The target is the lipid asymmetry maintenance protein MlaB from Enterobacteriaceae.

Target sequence: MSASLRWARQGETLNLEGVLEEQTLRPLWDARAEVSRDLRYIALQGLERVDTAGLALLVHLVALASSSGQSVTISGVSPSLQTLARLYNLPSGAFPTDGL

Starting nanobody, numbered sequentially along the chain: QVQLQESGGGLVQPGSSLRLSCAASGFIFDLYVLHWVRQAPGKGPEWVSIINWDGGYTNYATSVKGRFSISRDNPSKTLYLQMNSLRPEDSAVYYCARPIRAAGYSGYLDLDNYYRGQGTQVTVSS

Here is the predicted structure of the unmutated complex.
Amino acid sequence: MSASLRWARQGETLNLEGVLEEQTLRPLWDARAEVSRDLRYIALQGLERVDTAGLALLVHLVALASSSGQSVTISGVSPSLQTLARLYNLPSGAFPTDGL
Amino acid sequence: QVQLQESGGGLVQPGSSLRLSCAASGFIFDLYVLHWVRQAPGKGPEWVSIINWDGGYTNYATSVKGRFSISRDNPSKTLYLQMNSLRPEDSAVYYCARPIRAAGYSGYLDLDNYYRGQGTQVTVSS
Repeated sequence: MSASLRWARQGETLNLEGVLEEQTLRPLWDARAEVSRDLRYIALQGLERVDTAGLALLVHLVALASSSGQSVTISGVSPSLQTLARLYNLPSGAFPTDGL
Repeated sequence: QVQLQESGGGLVQPGSSLRLSCAASGFIFDLYVLHWVRQAPGKGPEWVSIINWDGGYTNYATSVKGRFSISRDNPSKTLYLQMNSLRPEDSAVYYCARPIRAAGYSGYLDLDNYYRGQGTQVTVSS
């Protein structure tokens, strides 16, 4: 069926599921200020696909959370997403993973 | 849907300055790396400059480095190119460009992989 993005906050963790791409991400983009409030963790284990617009959105969420002094950690990063992050030469502070 | 509209070109003398603008719509501007490219008559496209989605990274072709400055204003969805110390070899149609697929990236361009506007003509002659 149609690709979809779903997300939920569980305390200080944002869980993402499904597809994070240009055609699916607008609702999360519109909610970014609310979703990033008191955010400490972004869990990507449930993501099936992500494009560079999705990567940029994750970078924006980290930046929004960091503006309040929060340290954000991104987990569950797929090899394809890691490749995209390296392609754009993102510093670790912009896309802070907890390892490889 | 995706629309890019360049403006600000003109006929100027060598040593002059121009500021190009590119108005964007039909996509979330903040999420895309953007480029300026130019094309002179009878030549292939030449990459000019790149800016990352938040403006934190910029780079330039060697031929324009130190003379041109790329910037963006995400709230107004506008990309700019400040061109100083213009030379006759800078004469071209200038395009702003956004990757068609979200994985677009490099300073080498295949324009078939980018959205671009109609372009704006810059002519530098005495």

All structures and effects on binding described here are computed rather than measured.

## Mutant 1

With L31M, A102Q and Y105V, the nanobody's predicted association with MlaB seems to deteriorate. In the starting design, L31 of CDR1 nestles among target L25, W29, A53, A56 and L57. In CDR3, A102 meets target D51 and T52, and Y105 meets target L87. The mutant cannot be placed reliably, leaving the cause unresolved.

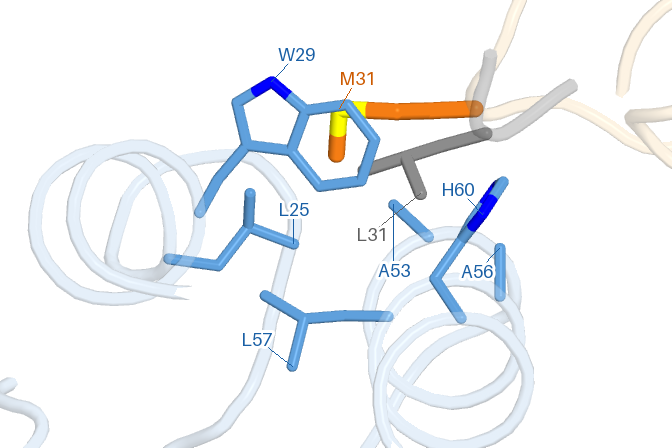
L31M beside target L25, W29, A53, A56, L57 and H60, with the old side chain gray, the new one orange and target residues blue. Each close-up shows one of several predicted models, with close polar atoms joined by dashes; the text counts only contacts that most of the models share.

## Mutant 2

The N52M, W53L and A102K variant's modelled engagement likely fades. In the starting CDR2, N52 has no lasting contact, whereas W53 spans target A56, V59, H60, Y88 and L90. Leucine may cover this broad patch poorly, but no dependable complex emerges to test that explanation.

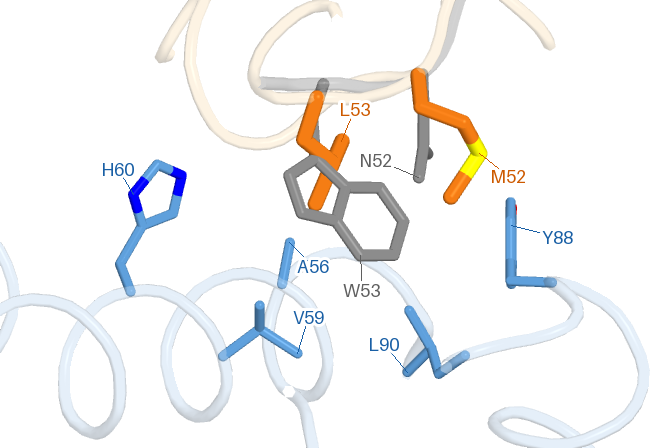
W53L and N52M, laid onto the earlier design's pose, with target A56, V59, H60, Y88 and L90.

## Mutant 3

For I28E, L31T and Y32K, predicted affinity goes down. Binder I28 originally rests on target R26 and W29, while Y32 hydrogen-bonds to target E22 and touches A53. The new charges look complementary to R26 and E22, but may not repay the lost nonpolar surface. The mutant's placement is uncertain.

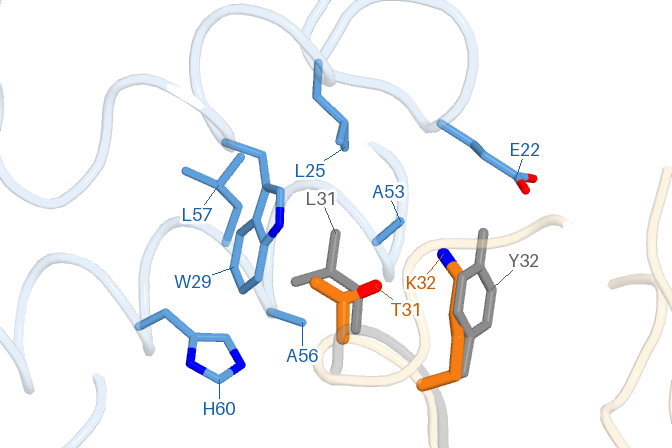
L31T and Y32K, laid onto the earlier design's pose, with target E22, L25, W29, A53, A56, L57 and H60.

## Mutant 4

With I28V alone, computed association seems to weaken, and the binding mode becomes unclear. Valine is only one carbon smaller, which suggests that CDR1 needs isoleucine's full reach against target R26 and W29.

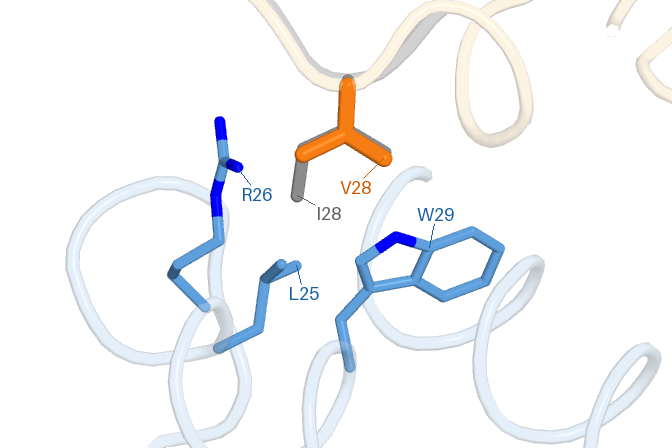
I28V beside target L25, R26 and W29.

## Mutant 5

The L31Y, Y32S and A102T variant's predicted engagement likely declines. No trustworthy structure results, but tyrosine could crowd the nonpolar site around target L25 and L57, and serine gives up the ring that lay against target E22 and A53.

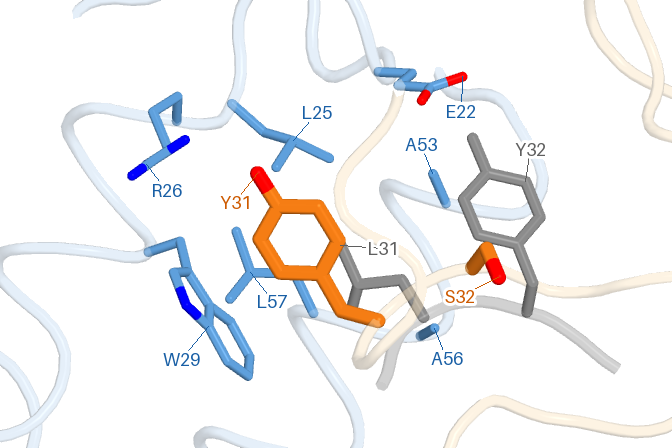
L31Y and Y32S with target E22, L25, R26, W29, A53, A56 and L57.

## Mutant 6

For A102V, A103W and G104V, expected affinity falls. Beforehand, binder A103 only grazes target T52, L87 and Y88, and G104 has no stable partner. Enlarging three consecutive CDR3 residues may crowd or distort the loop, although the new contacts cannot be established.

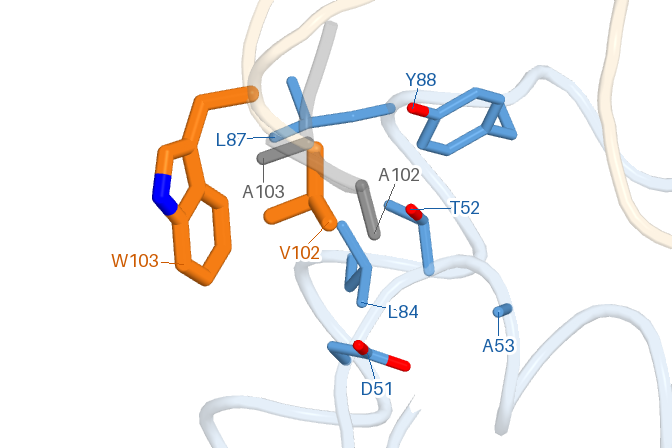
A102V and A103W with target D51, T52, A53, L84, L87 and Y88.

## Mutant 7

With L31F and A102S, modelled association seems to worsen. A rigid ring replaces the leucine beside target W29, and a hydroxyl is added near target D51 and T52. Either could disturb a close fit, but the complex is too uncertain to say. The starting design remains the running best.

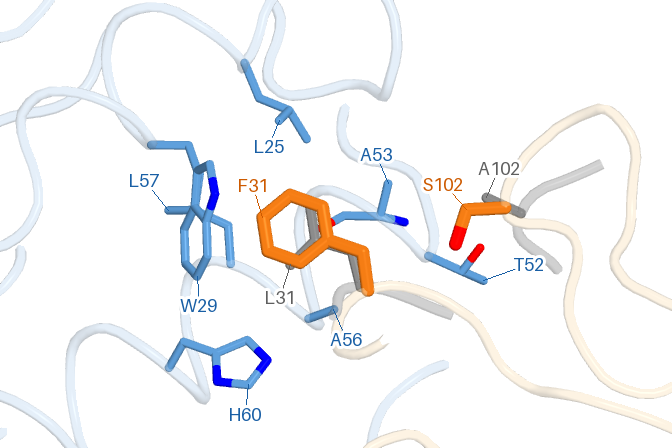
L31F and A102S with target L25, W29, T52, A53, A56, L57 and H60.

## Mutant 8

The P99E, A103S and Y108P variant's predicted engagement likely intensifies, and it becomes the running best. Binder positions 99 and 108 lack persistent target contacts before and after. S103 brushes target T52 and L84, where alanine brushed T52, L87 and Y88. These contacts do not explain the gain, though removing one proline and adding another may reshape CDR3.

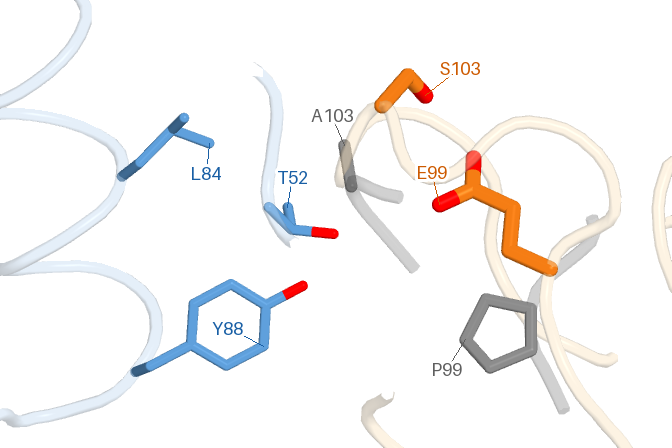
A103S and P99E with target T52, L84 and Y88.

## Mutant 9

For D30N and A102W, computed affinity drops. N30 preserves the aspartate's contact with target W29 and its backbone hydrogen bond to H60. In the running best, the A102 backbone hydrogen-bonds to target T52, whereas W102 instead lies against T52, L84 and L87. Added nonpolar contact may be a poor exchange for those bonds.

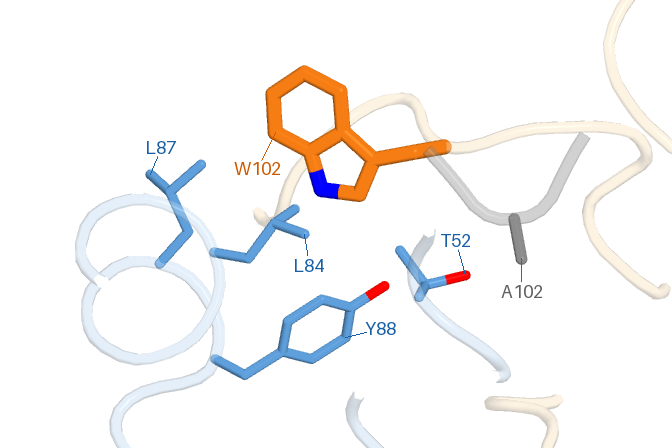
A102W, with the old binder laid onto the new pose, beside target T52, L84, L87 and Y88.

## Mutant 10

With I28T, D30I and L31I, predicted association seems to deteriorate sharply. All three original CDR1 residues touch target W29, so replacing them together plausibly disrupts the fit around its indole ring. The mutant adopts no convincing orientation.

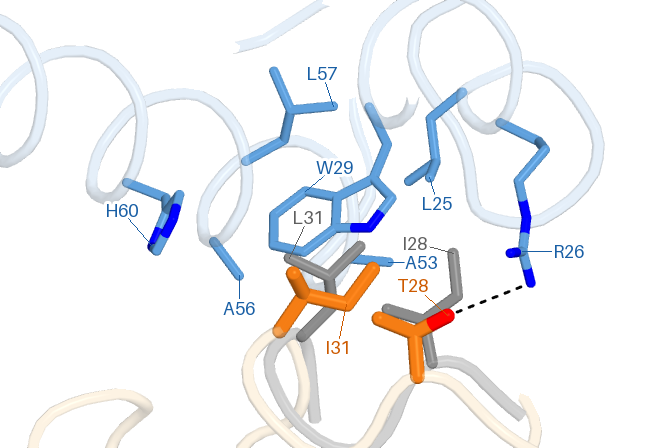
L31I and I28T with target L25, R26, W29, A53, A56, L57 and H60.

## Mutant 11

The D30T variant's modelled engagement likely remains steady. Threonine retains the contact with target W29 and the backbone bond to H60, adding packing and another hydrogen bond to that histidine. Binder A102 also gains contact with target D51. These additions bring no clear benefit, and the running best is unchanged.

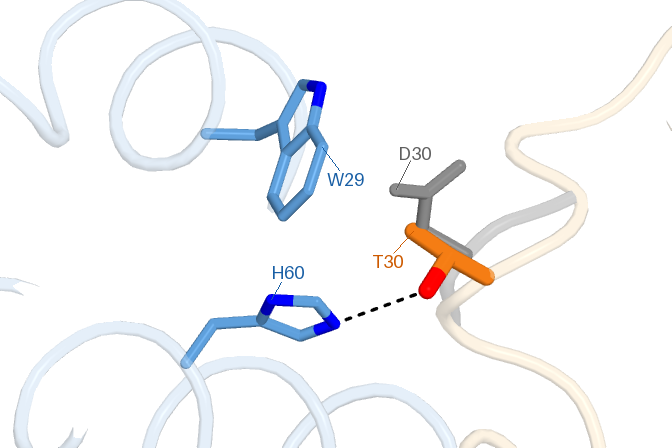
D30T beside target W29 and H60.

## Mutant 12

For D30T with V33L, predicted affinity rises, and both are carried forward. T30 meets target W29 and hydrogen-bonds to H60, while the longer L33 keeps valine's contact with target Y88 and also reaches T52. Elsewhere, binder W53 gains target T52, the G104 backbone bonds to target Y88, and Y32 loses its hydrogen bond to target E22. Because D30T alone is neutral, V33L appears responsible, at least alongside T30, perhaps by filling space between target T52 and Y88.

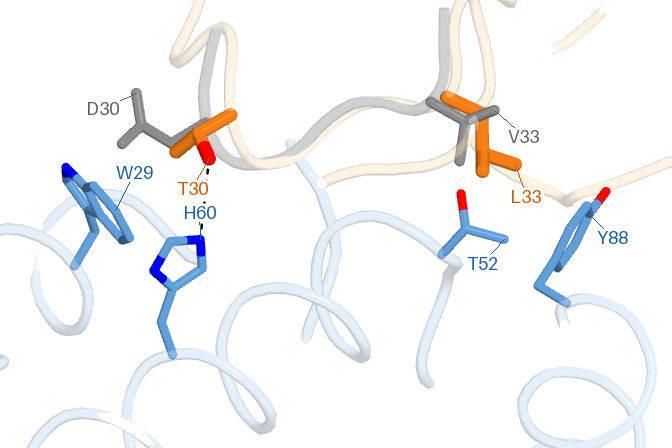
D30T and V33L with target W29, T52, H60 and Y88.

## Mutant 13

With T30S and L31I, computed association seems to weaken greatly. Serine loses threonine's packing against target W29 and H60, leaving only a backbone hydrogen bond to H60. Isoleucine retains most of leucine's partners but misses target L57. Both changes suggest a looser CDR1 fit, though their effects cannot be separated.

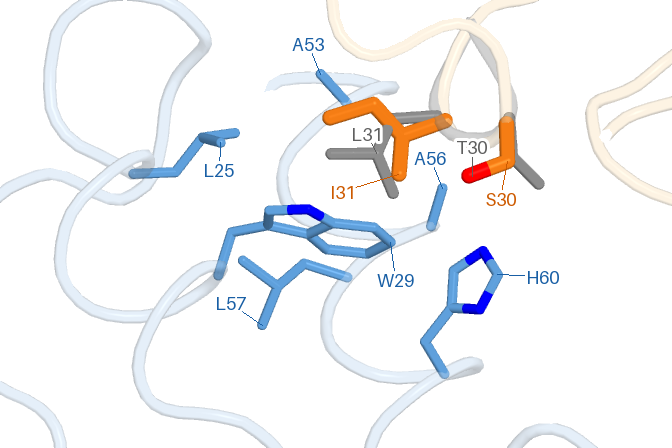
L31I and T30S with target L25, W29, A53, A56, L57 and H60.

## Mutant 14

The Y32R, I50V and A102V variant's predicted engagement likely fades markedly. Where tyrosine simply lay against target E22 and A53, R32 forms salt bridges with E22 and D51 and a hydrogen bond to T52. However, V102 trades alanine's backbone bonds to target T52 for packing on T52 and L84, and V50 loses a faint contact with target Y88. Binder L33 and W53 also leave target T52, and T30 loses its bond to target H60. These losses apparently outweigh the new charge pairing.

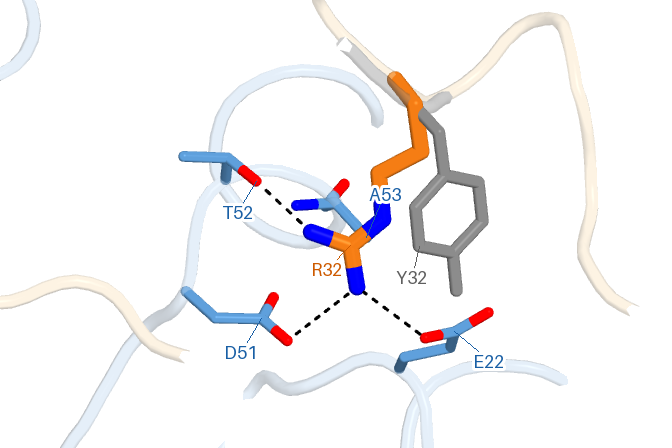
Y32R beside target E22, D51, T52 and A53.

## Mutant 15

For Y32I, expected affinity goes up, giving a new running best. Isoleucine still touches target E22 but no longer meets A53, so the contacts alone do not account for the improvement. With tyrosine's hydrogen bond already gone, a more compact nonpolar side chain may be easier to accommodate.

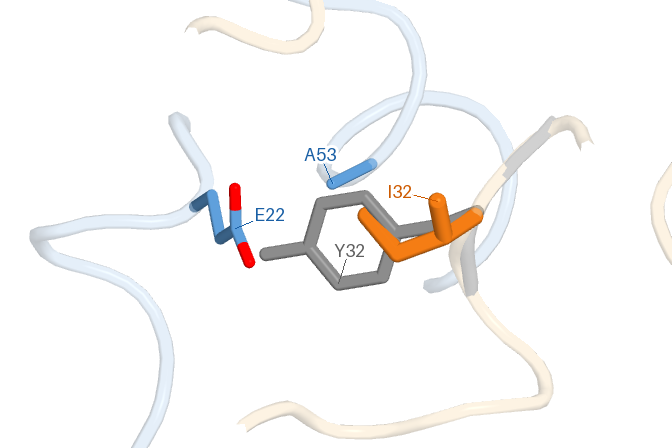
Y32I beside target E22 and A53.

## Mutant 16

With L31F and S103D, modelled association seems to deteriorate severely. F31 keeps all of leucine's partners, but neighbouring T30 loses its contact with target W29 and its bond to H60. Binder N52 also loses a hydrogen bond to the target Y88 backbone. The ring may displace CDR1, while D103, now skimming target D51 as well as T52 and L84, may introduce charge repulsion.

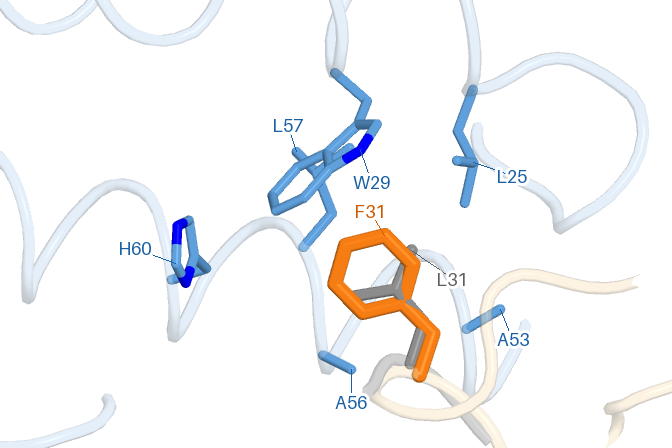
L31F among target L25, W29, A53, A56, L57 and H60.

## Mutant 17

The L31T and A102L variant's predicted engagement likely falls steeply, and no reliable complex is obtained. Threonine may underfill the hydrophobic site around target L25 and L57, while leucine at 102 may obstruct the backbone's approach to target T52.

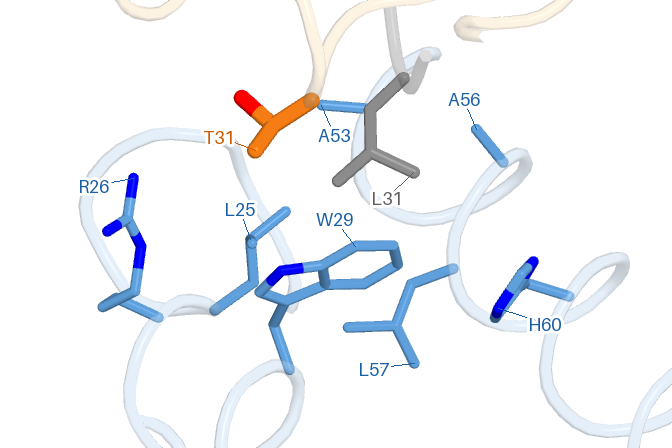
L31T with target L25, R26, W29, A53, A56, L57 and H60.

## Final design and predicted preferences

The best design overall is mutant 15, which carries D30T, Y32I, V33L, P99E, A103S and Y108P. It is predicted to bind far better than the starting nanobody, with a confidently modelled interface.

Final sequence: QVQLQESGGGLVQPGSSLRLSCAASGFIFTLILLHWVRQAPGKGPEWVSIINWDGGYTNYATSVKGRFSISRDNPSKTLYLQMNSLRPEDSAVYYCAREIRASGYSGPLDLDNYYRGQGTQVTVSS

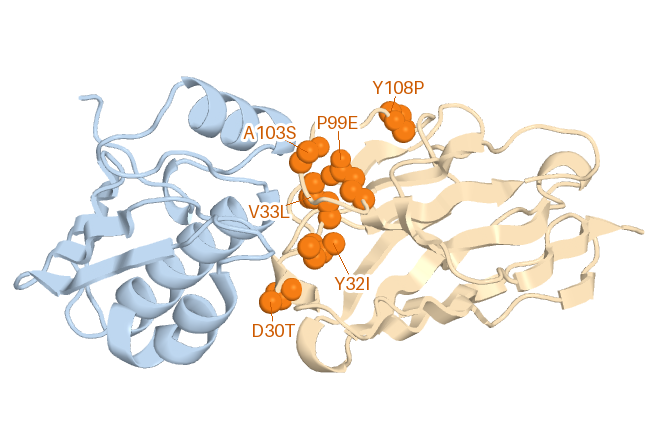
The final complex, with the target pale blue, the binder pale orange and side chains differing from the start shown as orange spheres.

The predictions favor a closely fitted, mostly nonpolar CDR1. I28 covers target R26 and W29, L31 fills the site between target L25, W29, A53, A56 and L57, and L33 bridges target T52 and Y88. Isoleucine is preferred to tyrosine at binder position 32, while position 30 accepts threonine or aspartate beside target H60.

In CDR2, the favored design spreads aromatic W53 over target T52, L55, A56, Y88 and L90. Binder Y57 rests on target Y88 and N89, and polar N52 bonds to the Y88 backbone. CDR3 pairs positively charged R98 with target E22, sets Y105 against target L84, and uses the small residues A102 and G104 for backbone bonds to target T52 and Y88, respectively. None of these CDR2 or CDR3 residues is tested individually.

The predictions discourage shortening I28. Every mutant replacing L31 or enlarging A102 also fares worse, although always alongside other mutations. Extra salt bridges or bulk appear unhelpful when they cost the packing around target W29 or the backbone hydrogen bonds to target T52.